Mutations in a minibinder against a Bacteroidota response regulator

The starting design is a 68-residue minibinder that rests its second and third helices against the target, a two-component system response regulator from Bacteroidota (possibly a single domain of it). All structures and binding outcomes here are computed predictions, not assay measurements.

Target sequence: MEILVIDDKQSLSELVAQFLGQSYQVTTKENGLEALTWLQKGNLPDLIITDLEMPEMDGFVFIEKVKGSGLFSDIPIIVLSCRESSADRIKCLKLGAQDYMVKPFNPEELLIRVDKLIMQ

Starting binder sequence: MSESELEEFKRIRREEGYRLLRRKYKGPVDDDDVELLFNFLDDFPDQSVDEVVDYAILWARIMRRLRQ

Folding the sequences together gives this model.
Amino acid sequence: MEILVIDDKQSLSELVAQFLGQSYQVTTKENGLEALTWLQKGNLPDLIITDLEMPEMDGFVFIEKVKGSGLFSDIPIIVLSCRESSADRIKCLKLGAQDYMVKPFNPEELLIRVDKLIMQ
Amino acid sequence: MSESELEEFKRIRREEGYRLLRRKYKGPVDDDDVELLFNFLDDFPDQSVDEVVDYAILWARIMRRLRQ
Repeated sequence: MEILVIDDKQSLSELVAQFLGQSYQVTTKENGLEALTWLQKGNLPDLIITDLEMPEMDGFVFIEKVKGSGLFSDIPIIVLSCRESSADRIKCLKLGAQDYMVKPFNPEELLIRVDKLIMQ
Repeated sequence: MSESELEEFKRIRREEGYRLLRRKYKGPVDDDDVELLFNFLDDFPDQSVDEVVDYAILWARIMRRLRQ
């Protein structure tokens, strides 16, 4: 089972990758454009964790492109963001994200949410 | 903000963060713990130093358990 983690904050993404790497194969990308390029090369993860505020292609655009794709739209997406507003949460859920977590977060809670979505 | 002003801002936050870490956490602190804290302070400049220290302590405890 493979997880794609997209976050431009390398310190946090490396910690998340180490933590989830106990149970999953983890690939990290620094922005939505690099993540989308990786998917388009034929890499299909079982789940995506994405930030919203990223350079090049932000998380909103990324979610929209993935969920609008016939090939990638079934991949579950968890948003992991510093944005706390209900409006941002609702926007992500309407775009097709399956879950939304606010930073700072407990990584043990993240794993529970990942397990639930992957094991559906 | 100039590059020198940004570096001074980071230095001040790192100093306060280290003092708060030592106040809140009574056990041994290794170089990995300090590096984690300083990286978080730099990466979350809009969050208070107190909040970032709590976040860093949480992650440090979890990562120690993984290494055991």

Binder helix 2 sets Leu36, Asn39, Phe40 and Asp43 along the target's Lys9, Ser11, Leu12 and Leu15, and Phe44, in the following loop, reaches target Cys82 and Lys103. Binder helix 3 runs from target Pro104 to Gln22, passing over Leu15, Phe19 and Pro107. Each round mutates the best design so far, called the reference, and is compared with it.

Round 1. Versus the starting design, the variant with Q47I, W59V and M63E is predicted to bind worse, and it is dropped. In the reference, binder Trp59 covers a hydrophobic patch of target Leu12, Leu15, Val16, Phe19, Phe105 and Pro107. Binder Met63 lies against target Leu15 and Gln18, while loop residue Gln47 only grazes the target. The variant has no reliable pose. Valine probably leaves the patch underfilled, and glutamate puts a charge beside it, but the effects cannot be separated.

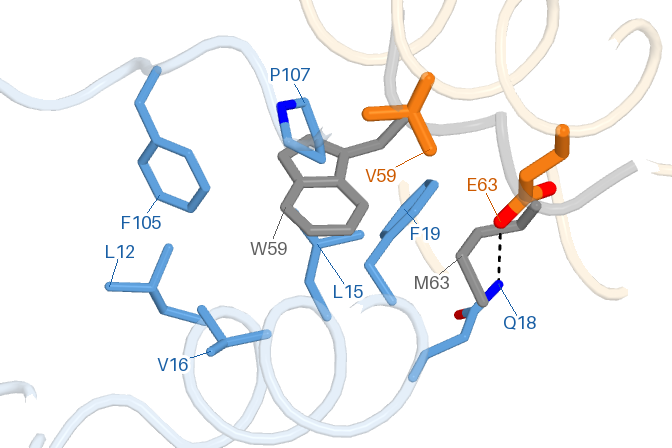
Binder mutations W59V and M63E near target Leu15, Gln18, Phe19 and Phe105, with old side chains gray, new ones orange and target residues blue. Throughout, dashed lines are the polar contacts of just the one model drawn; some don't hold up in repeat predictions, and the text doesn't count them.

Round 2. Computed against the reference, F40Y with Y55A is roughly flat for binding, and neither is kept. Binder Tyr40 holds the phenylalanine's contacts with target Leu12 and Leu15 and adds Pro104, which binder Ala55 still touches despite losing its ring. Binder Gln47 gains a hydrogen bond to the target Lys103 backbone, while binder Trp59 loses target Leu12. Gains and losses may cancel.

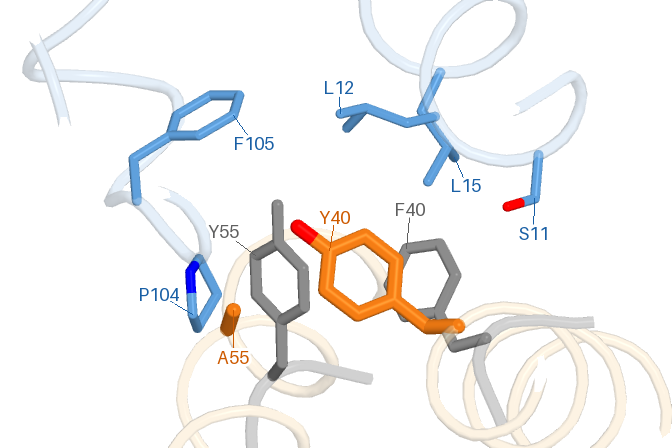
Binder mutations F40Y and Y55A with target Leu12, Leu15 and Pro104.

Round 3. With L36F, D43E and Y55R, the modelled grip on the target loosens, so the reference stands. Beforehand, binder Leu36 meets target Leu15, binder Asp43 lies against target Lys9 and hydrogen-bonds to Ser11, and binder Tyr55 rests on target Pro104. The variant cannot be placed with confidence. Crowding by the phenylalanine or a charge near nonpolar surface could be responsible, though no mutation is isolated.

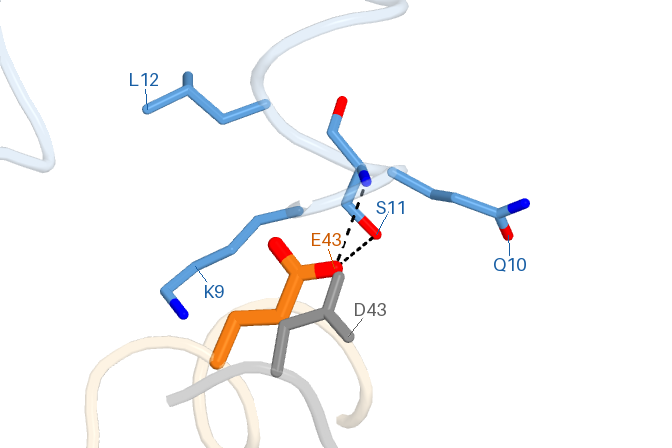
Binder mutation D43E beside target Lys9, Gln10, Ser11 and Leu12.

Round 4. The mutant carrying F40Q, D43N and L66R looks like a large step backward in predicted binding and is discarded. It yields no dependable pose. Two hydrophobic binder residues turn polar: Phe40, previously on target Leu12 and Leu15, and Leu66, previously on target Phe19 and Gln22. Binder position 43 also loses its negative charge beside target Lys9. Any of these could contribute.

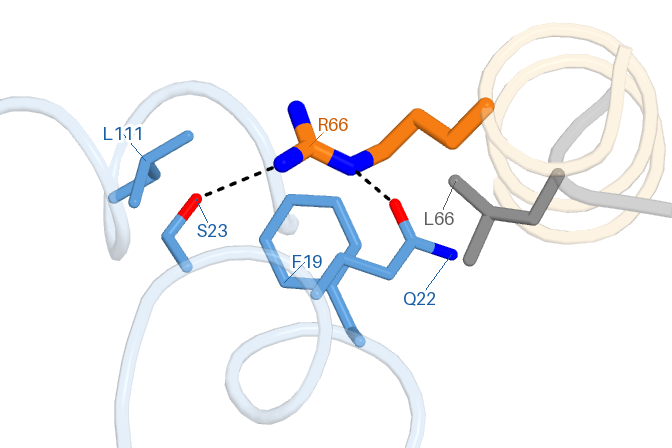
Binder mutation L66R with target Phe19, Gln22, Ser23 and Leu111.

Round 5. In the W59D variant, the predicted association with the target is far weaker than in the reference, and tryptophan stays. This mutation alone leaves the binder without a well-defined placement. The broad indole ring spans the target's hydrophobic patch from Leu12 to Pro107. Aspartate is much shorter and costly to strip of water, which probably explains the loss and fits the result with valine in round 1.

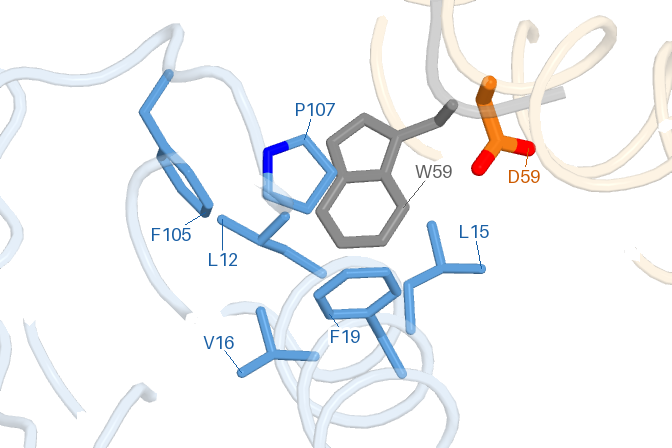
The W59D variant laid onto the earlier design's pose, with target Leu12, Leu15, Val16, Phe19, Phe105 and Pro107.

Round 6. Were the binder to take on R65K, the expected result would be essentially no change in binding, and the reference is retained. Arg65, on binder helix 3, forms a salt bridge with target Glu108. Lysine keeps the positive charge but only brushes that glutamate, suggesting that the bridge contributes little.

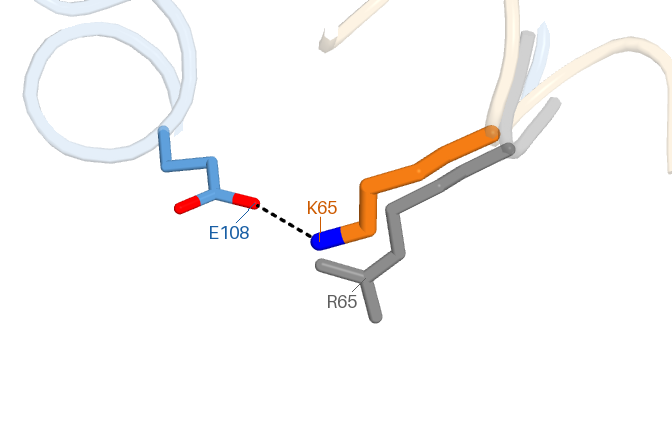
Binder mutation R65K opposite target Glu108.

Round 7. Versus the reference, R65N is predicted to bind about equally well and is not adopted. Asparagine gives up both the charge and the bridge to target Glu108, and makes no lasting contact in their place. Salt bridges open to solvent often yield little net energy, because water satisfies both partners, and that may apply here.

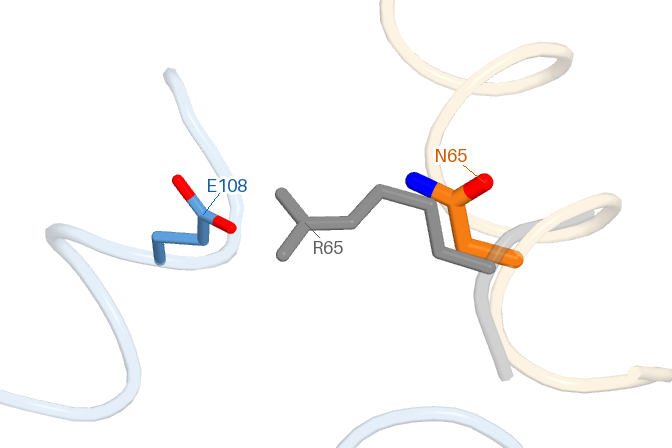
Binder mutation R65N opposite target Glu108.

Round 8. For N39G with F40L, the computed outcome is strongly positive for binding, and this variant becomes the reference. Binder Leu40 sits on target Leu12 and Leu15 as phenylalanine does, while binder Gly39 nearly loses the asparagine's contact with target Ser11. Nearby, binder Asp43 trades its hydrogen bond to target Ser11 for packing there and bonds to the backbone of Gln10 and Leu12. The smaller residues may let the carboxylate settle against the start of the target helix, where backbone amides typically lack partners. Neither mutation can be credited alone.

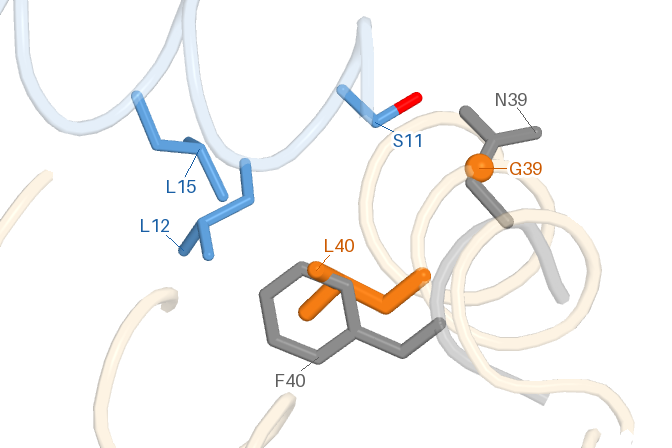
Binder mutations F40L and N39G with target Ser11, Leu12 and Leu15.

Round 9. The predicted grip of the variant with F44D and I62W loosens sharply, and both are rejected. In the reference, binder Phe44 nestles among target Lys9, Leu12, Cys82 and Lys103, whereas aspartate merely skims Lys9. Binder Trp62 keeps the isoleucine's contacts with target Phe19 and Pro107 and adds Glu108, whose salt bridge with binder Arg65 disappears. The vacated phenylalanine site is a plausible cause, although the bulky tryptophan may share the blame.

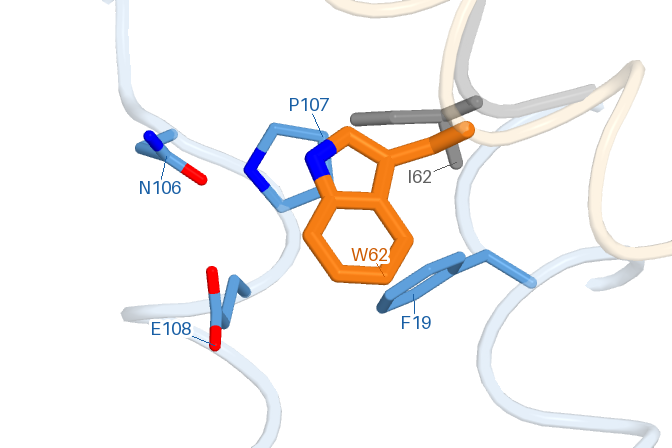
Binder mutation I62W with target Phe19, Asn106, Pro107 and Glu108.

Round 10. The mutant combining D43E and L58M looks like a wash in the prediction, leaving the reference in place. Binder Glu43 preserves the aspartate's hydrogen bonds to the backbone of target Gln10, Ser11 and Leu12, adds a bond to Ser11 and loses the one to Lys9. Binder Met58 touches target Pro107 just as leucine does. Either acid seems able to cap the target helix, so D43E is a less likely explanation for round 3.

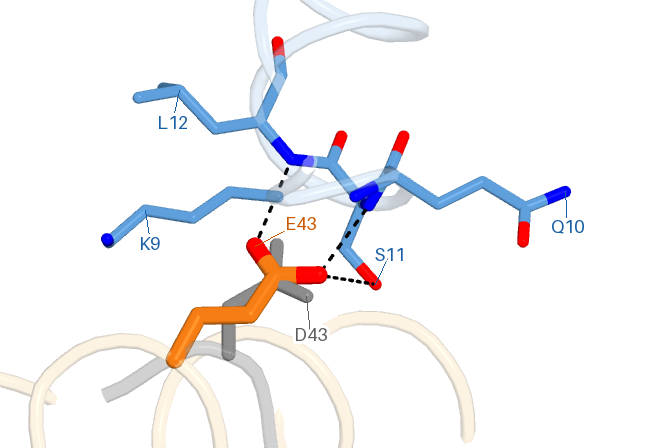
Binder mutation D43E with target Lys9, Gln10, Ser11 and Leu12.

Round 11. In the F44I variant, modelled binding is far weaker than in the reference, so phenylalanine remains. Isoleucine keeps no consistent contact with target Lys9, Leu12, Cys82 or Lys103. Binder Asp43 also exchanges its bond to the target Leu12 backbone for one to Ser11. Hydrophobicity alone appears insufficient at this loop position, where the site probably needs the reach and flat face of a ring.

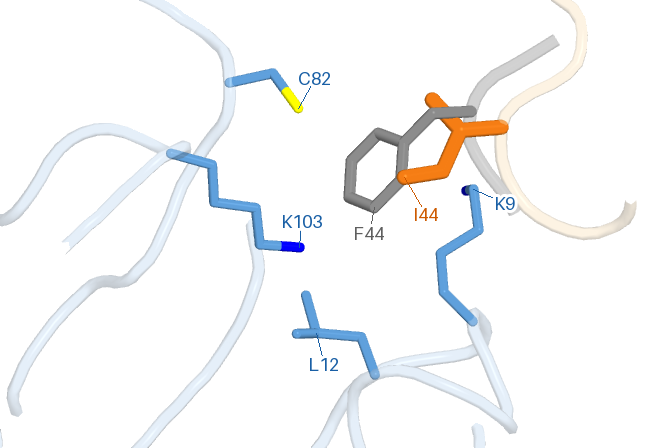
Binder mutation F44I with target Lys9, Leu12, Cys82 and Lys103.

Round 12. Were the binder to adopt D43H, F44Y and L58S, the predicted result would be a large loss of binding, and the set is dropped. No trustworthy pose emerges. Histidine removes the carboxylate that engages the target backbone, tyrosine adds a hydroxyl to the ring lying by target Cys82 and Lys103, and serine replaces a leucine resting on target Pro107. Their separate shares are unknown.

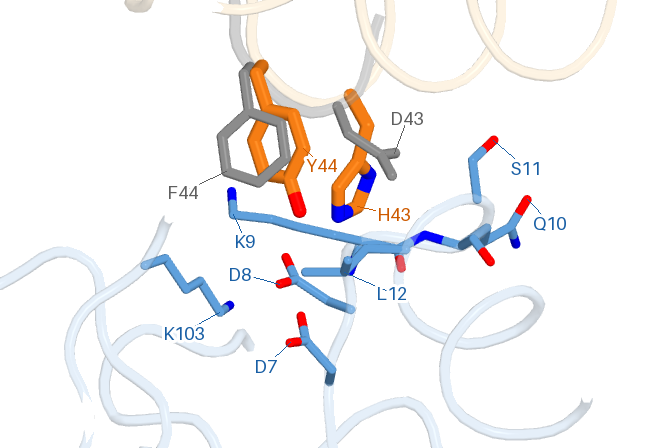
Binder mutations D43H and F44Y, with the variant laid onto the earlier design's pose, near target Asp7 through Leu12 and Lys103.

Round 13. Versus the reference, the combination of L36I, Y55N and L66I is predicted to bind better, and all three carry forward. Binder Ile36 stays on target Leu15, and binder Ile66 on target Phe19 and Gln22. Binder Asn55 keeps target Pro104 but lacks the tyrosine's contact with Leu12. The isoleucines preserve nonpolar packing, but the contacts do not explain the gain.

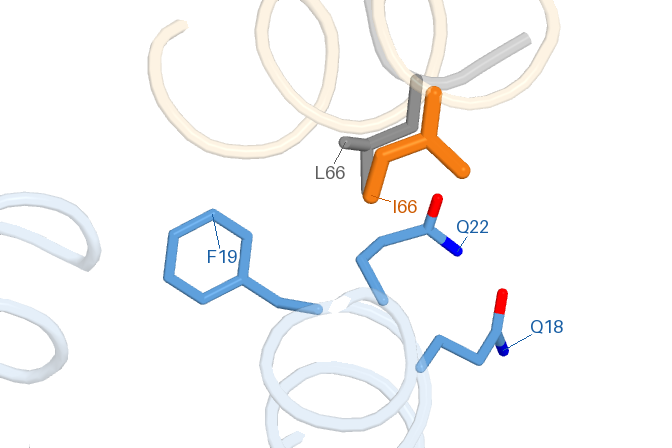
Binder mutation L66I with target Gln18, Phe19 and Gln22.

Round 14. Computed against the new reference, Q47E, E51L and L58V together are about flat for binding and are not kept. Binder Glu47 and Leu51 both settle against target Pro104, which their predecessors scarcely reach. Binder Val58 retains target Pro107 but loses Asn106. Either these contacts matter little or the changes offset one another.

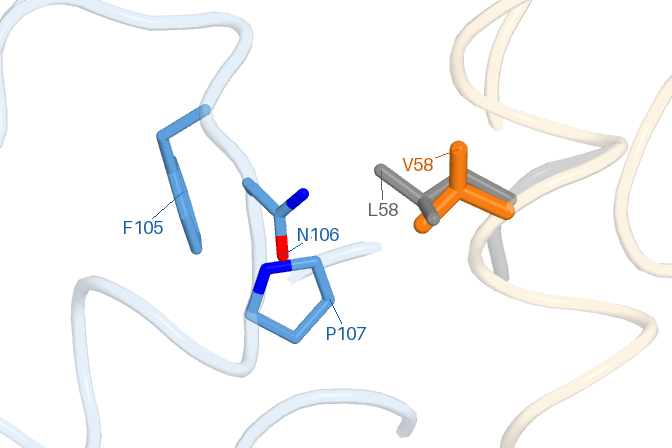
Binder mutation L58V with target Phe105, Asn106 and Pro107.

Round 15. The modelled grip of the M63Y variant loosens, and methionine is retained. Binder Tyr63 still lies against target Leu15 and Gln18 and adds a hydrogen bond to the Leu15 backbone, so lost contacts are not the explanation. Flexible methionine may simply fit this helix surface better than a rigid ring.

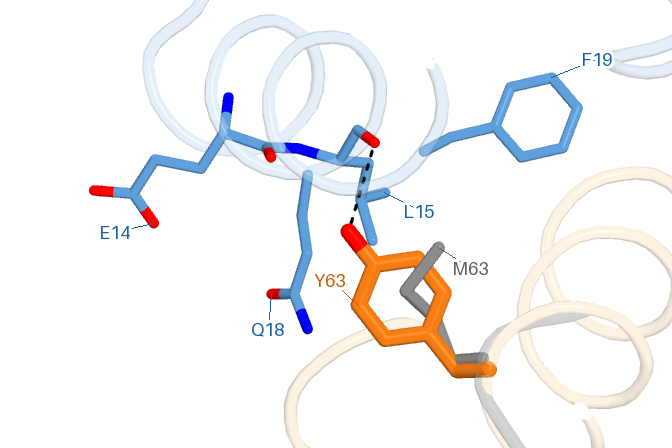
Binder mutation M63Y with target Glu14, Leu15, Gln18 and Phe19.

Round 16. The I36L mutant, which restores the starting residue, looks much like the reference in predicted binding, and isoleucine stays. Both isomers offer a nonpolar surface to target Leu15. Their equivalence suggests that the gain in round 13 owes more to Y55N, L66I or both.

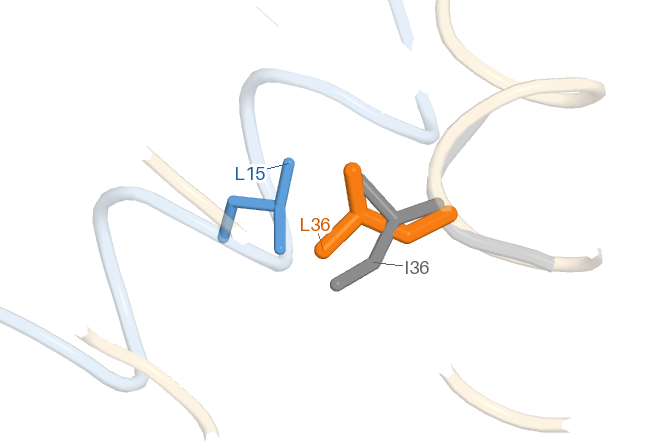
Binder mutation I36L beside target Leu15.

Round 17. In the N55W variant, the computed hold on the target is stronger than in the reference, which it replaces. Asparagine touches only target Pro104. Tryptophan spreads across target Leu12, Lys103, Pro104 and Phe105 and hydrogen-bonds to the Phe105 backbone. The gain belongs to this mutation, probably because indole combines a wide nonpolar face with a hydrogen-bond donor suited to the target loop.

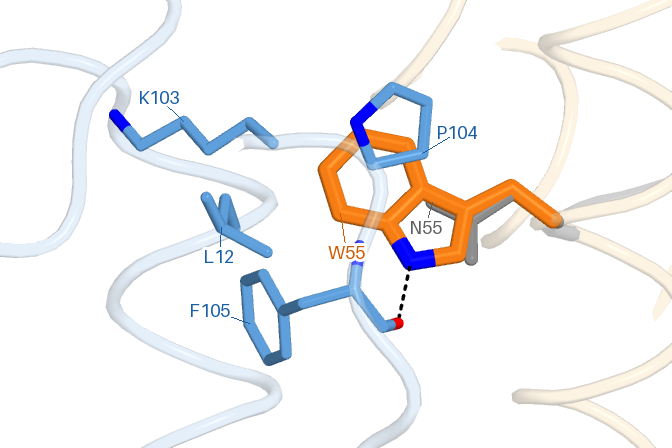
Binder mutation N55W with target Leu12, Lys103, Pro104 and Phe105.

Round 18. Were the binder to take on L58P and I66T, a loss of binding would be expected, so neither is kept. Binder Thr66 retains target Gln22 but loses the isoleucine's contact with Phe19. Binder Leu58 has no persistent contact in this reference, and proline only grazes target Asn106 and Pro107. Elsewhere, binder Leu40 and Trp59 lose target Leu15 and Leu12, respectively. Proline may distort helix 3, and reduced hydrophobic packing may also contribute.

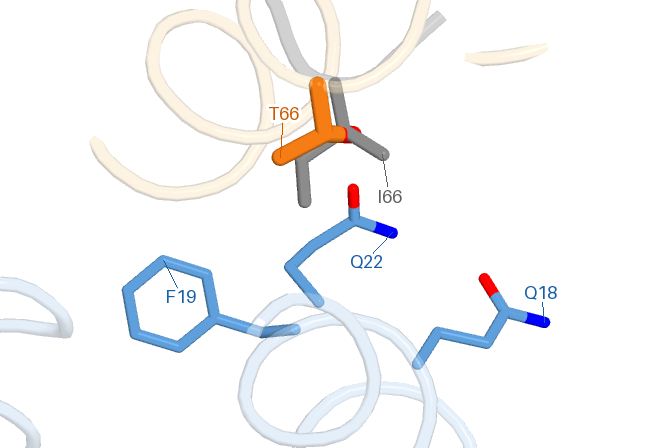
Binder mutation I66T with target Gln18, Phe19 and Gln22.

The best design overall comes from round 17. It differs from the start by L36I, N39G, F40L, Y55W and L66I, and is predicted to bind far better, with a confidently modelled interface.

Final binder sequence: MSESELEEFKRIRREEGYRLLRRKYKGPVDDDDVEILFGLLDDFPDQSVDEVVDWAILWARIMRRIRQ

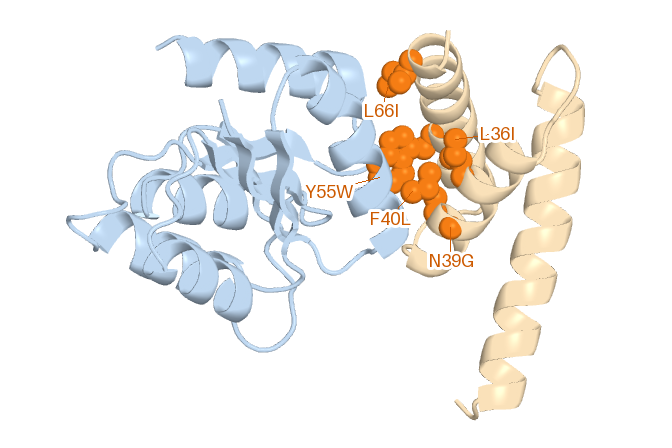
The whole final complex, with the target pale blue, the binder pale orange and side chains that differ from the start as orange spheres.

The predictions favor a binder anchored by aromatic side chains. Trp59 covers the target's hydrophobic patch around Leu15, Phe19 and Phe105, Phe44 fills the site between target Lys9, Leu12, Cys82 and Lys103, and Trp55 lies along the target's Lys103 to Phe105 loop. Binder position 55 tolerates small residues in combination with other mutations, but tryptophan improves on asparagine. On binder helix 2, the predictions favor an acid at 43 facing the start of the target helix, Gly39 and Leu40 as a pair, and leucine or isoleucine at 36. Binder Ile62, Met63 and Ile66 extend the nonpolar cover around target Leu15 and Phe19, while the salt bridge from binder Arg65 appears dispensable.

The clearest binder substitutions to avoid, as modelled, are aspartate at 59, isoleucine at 44 and, less severely, tyrosine at 63. Combined mutations also argue, with less certainty, against valine at 59, a charge at 44 or 63, losing the acid at 43, polar residues at 66 and proline within helix 3.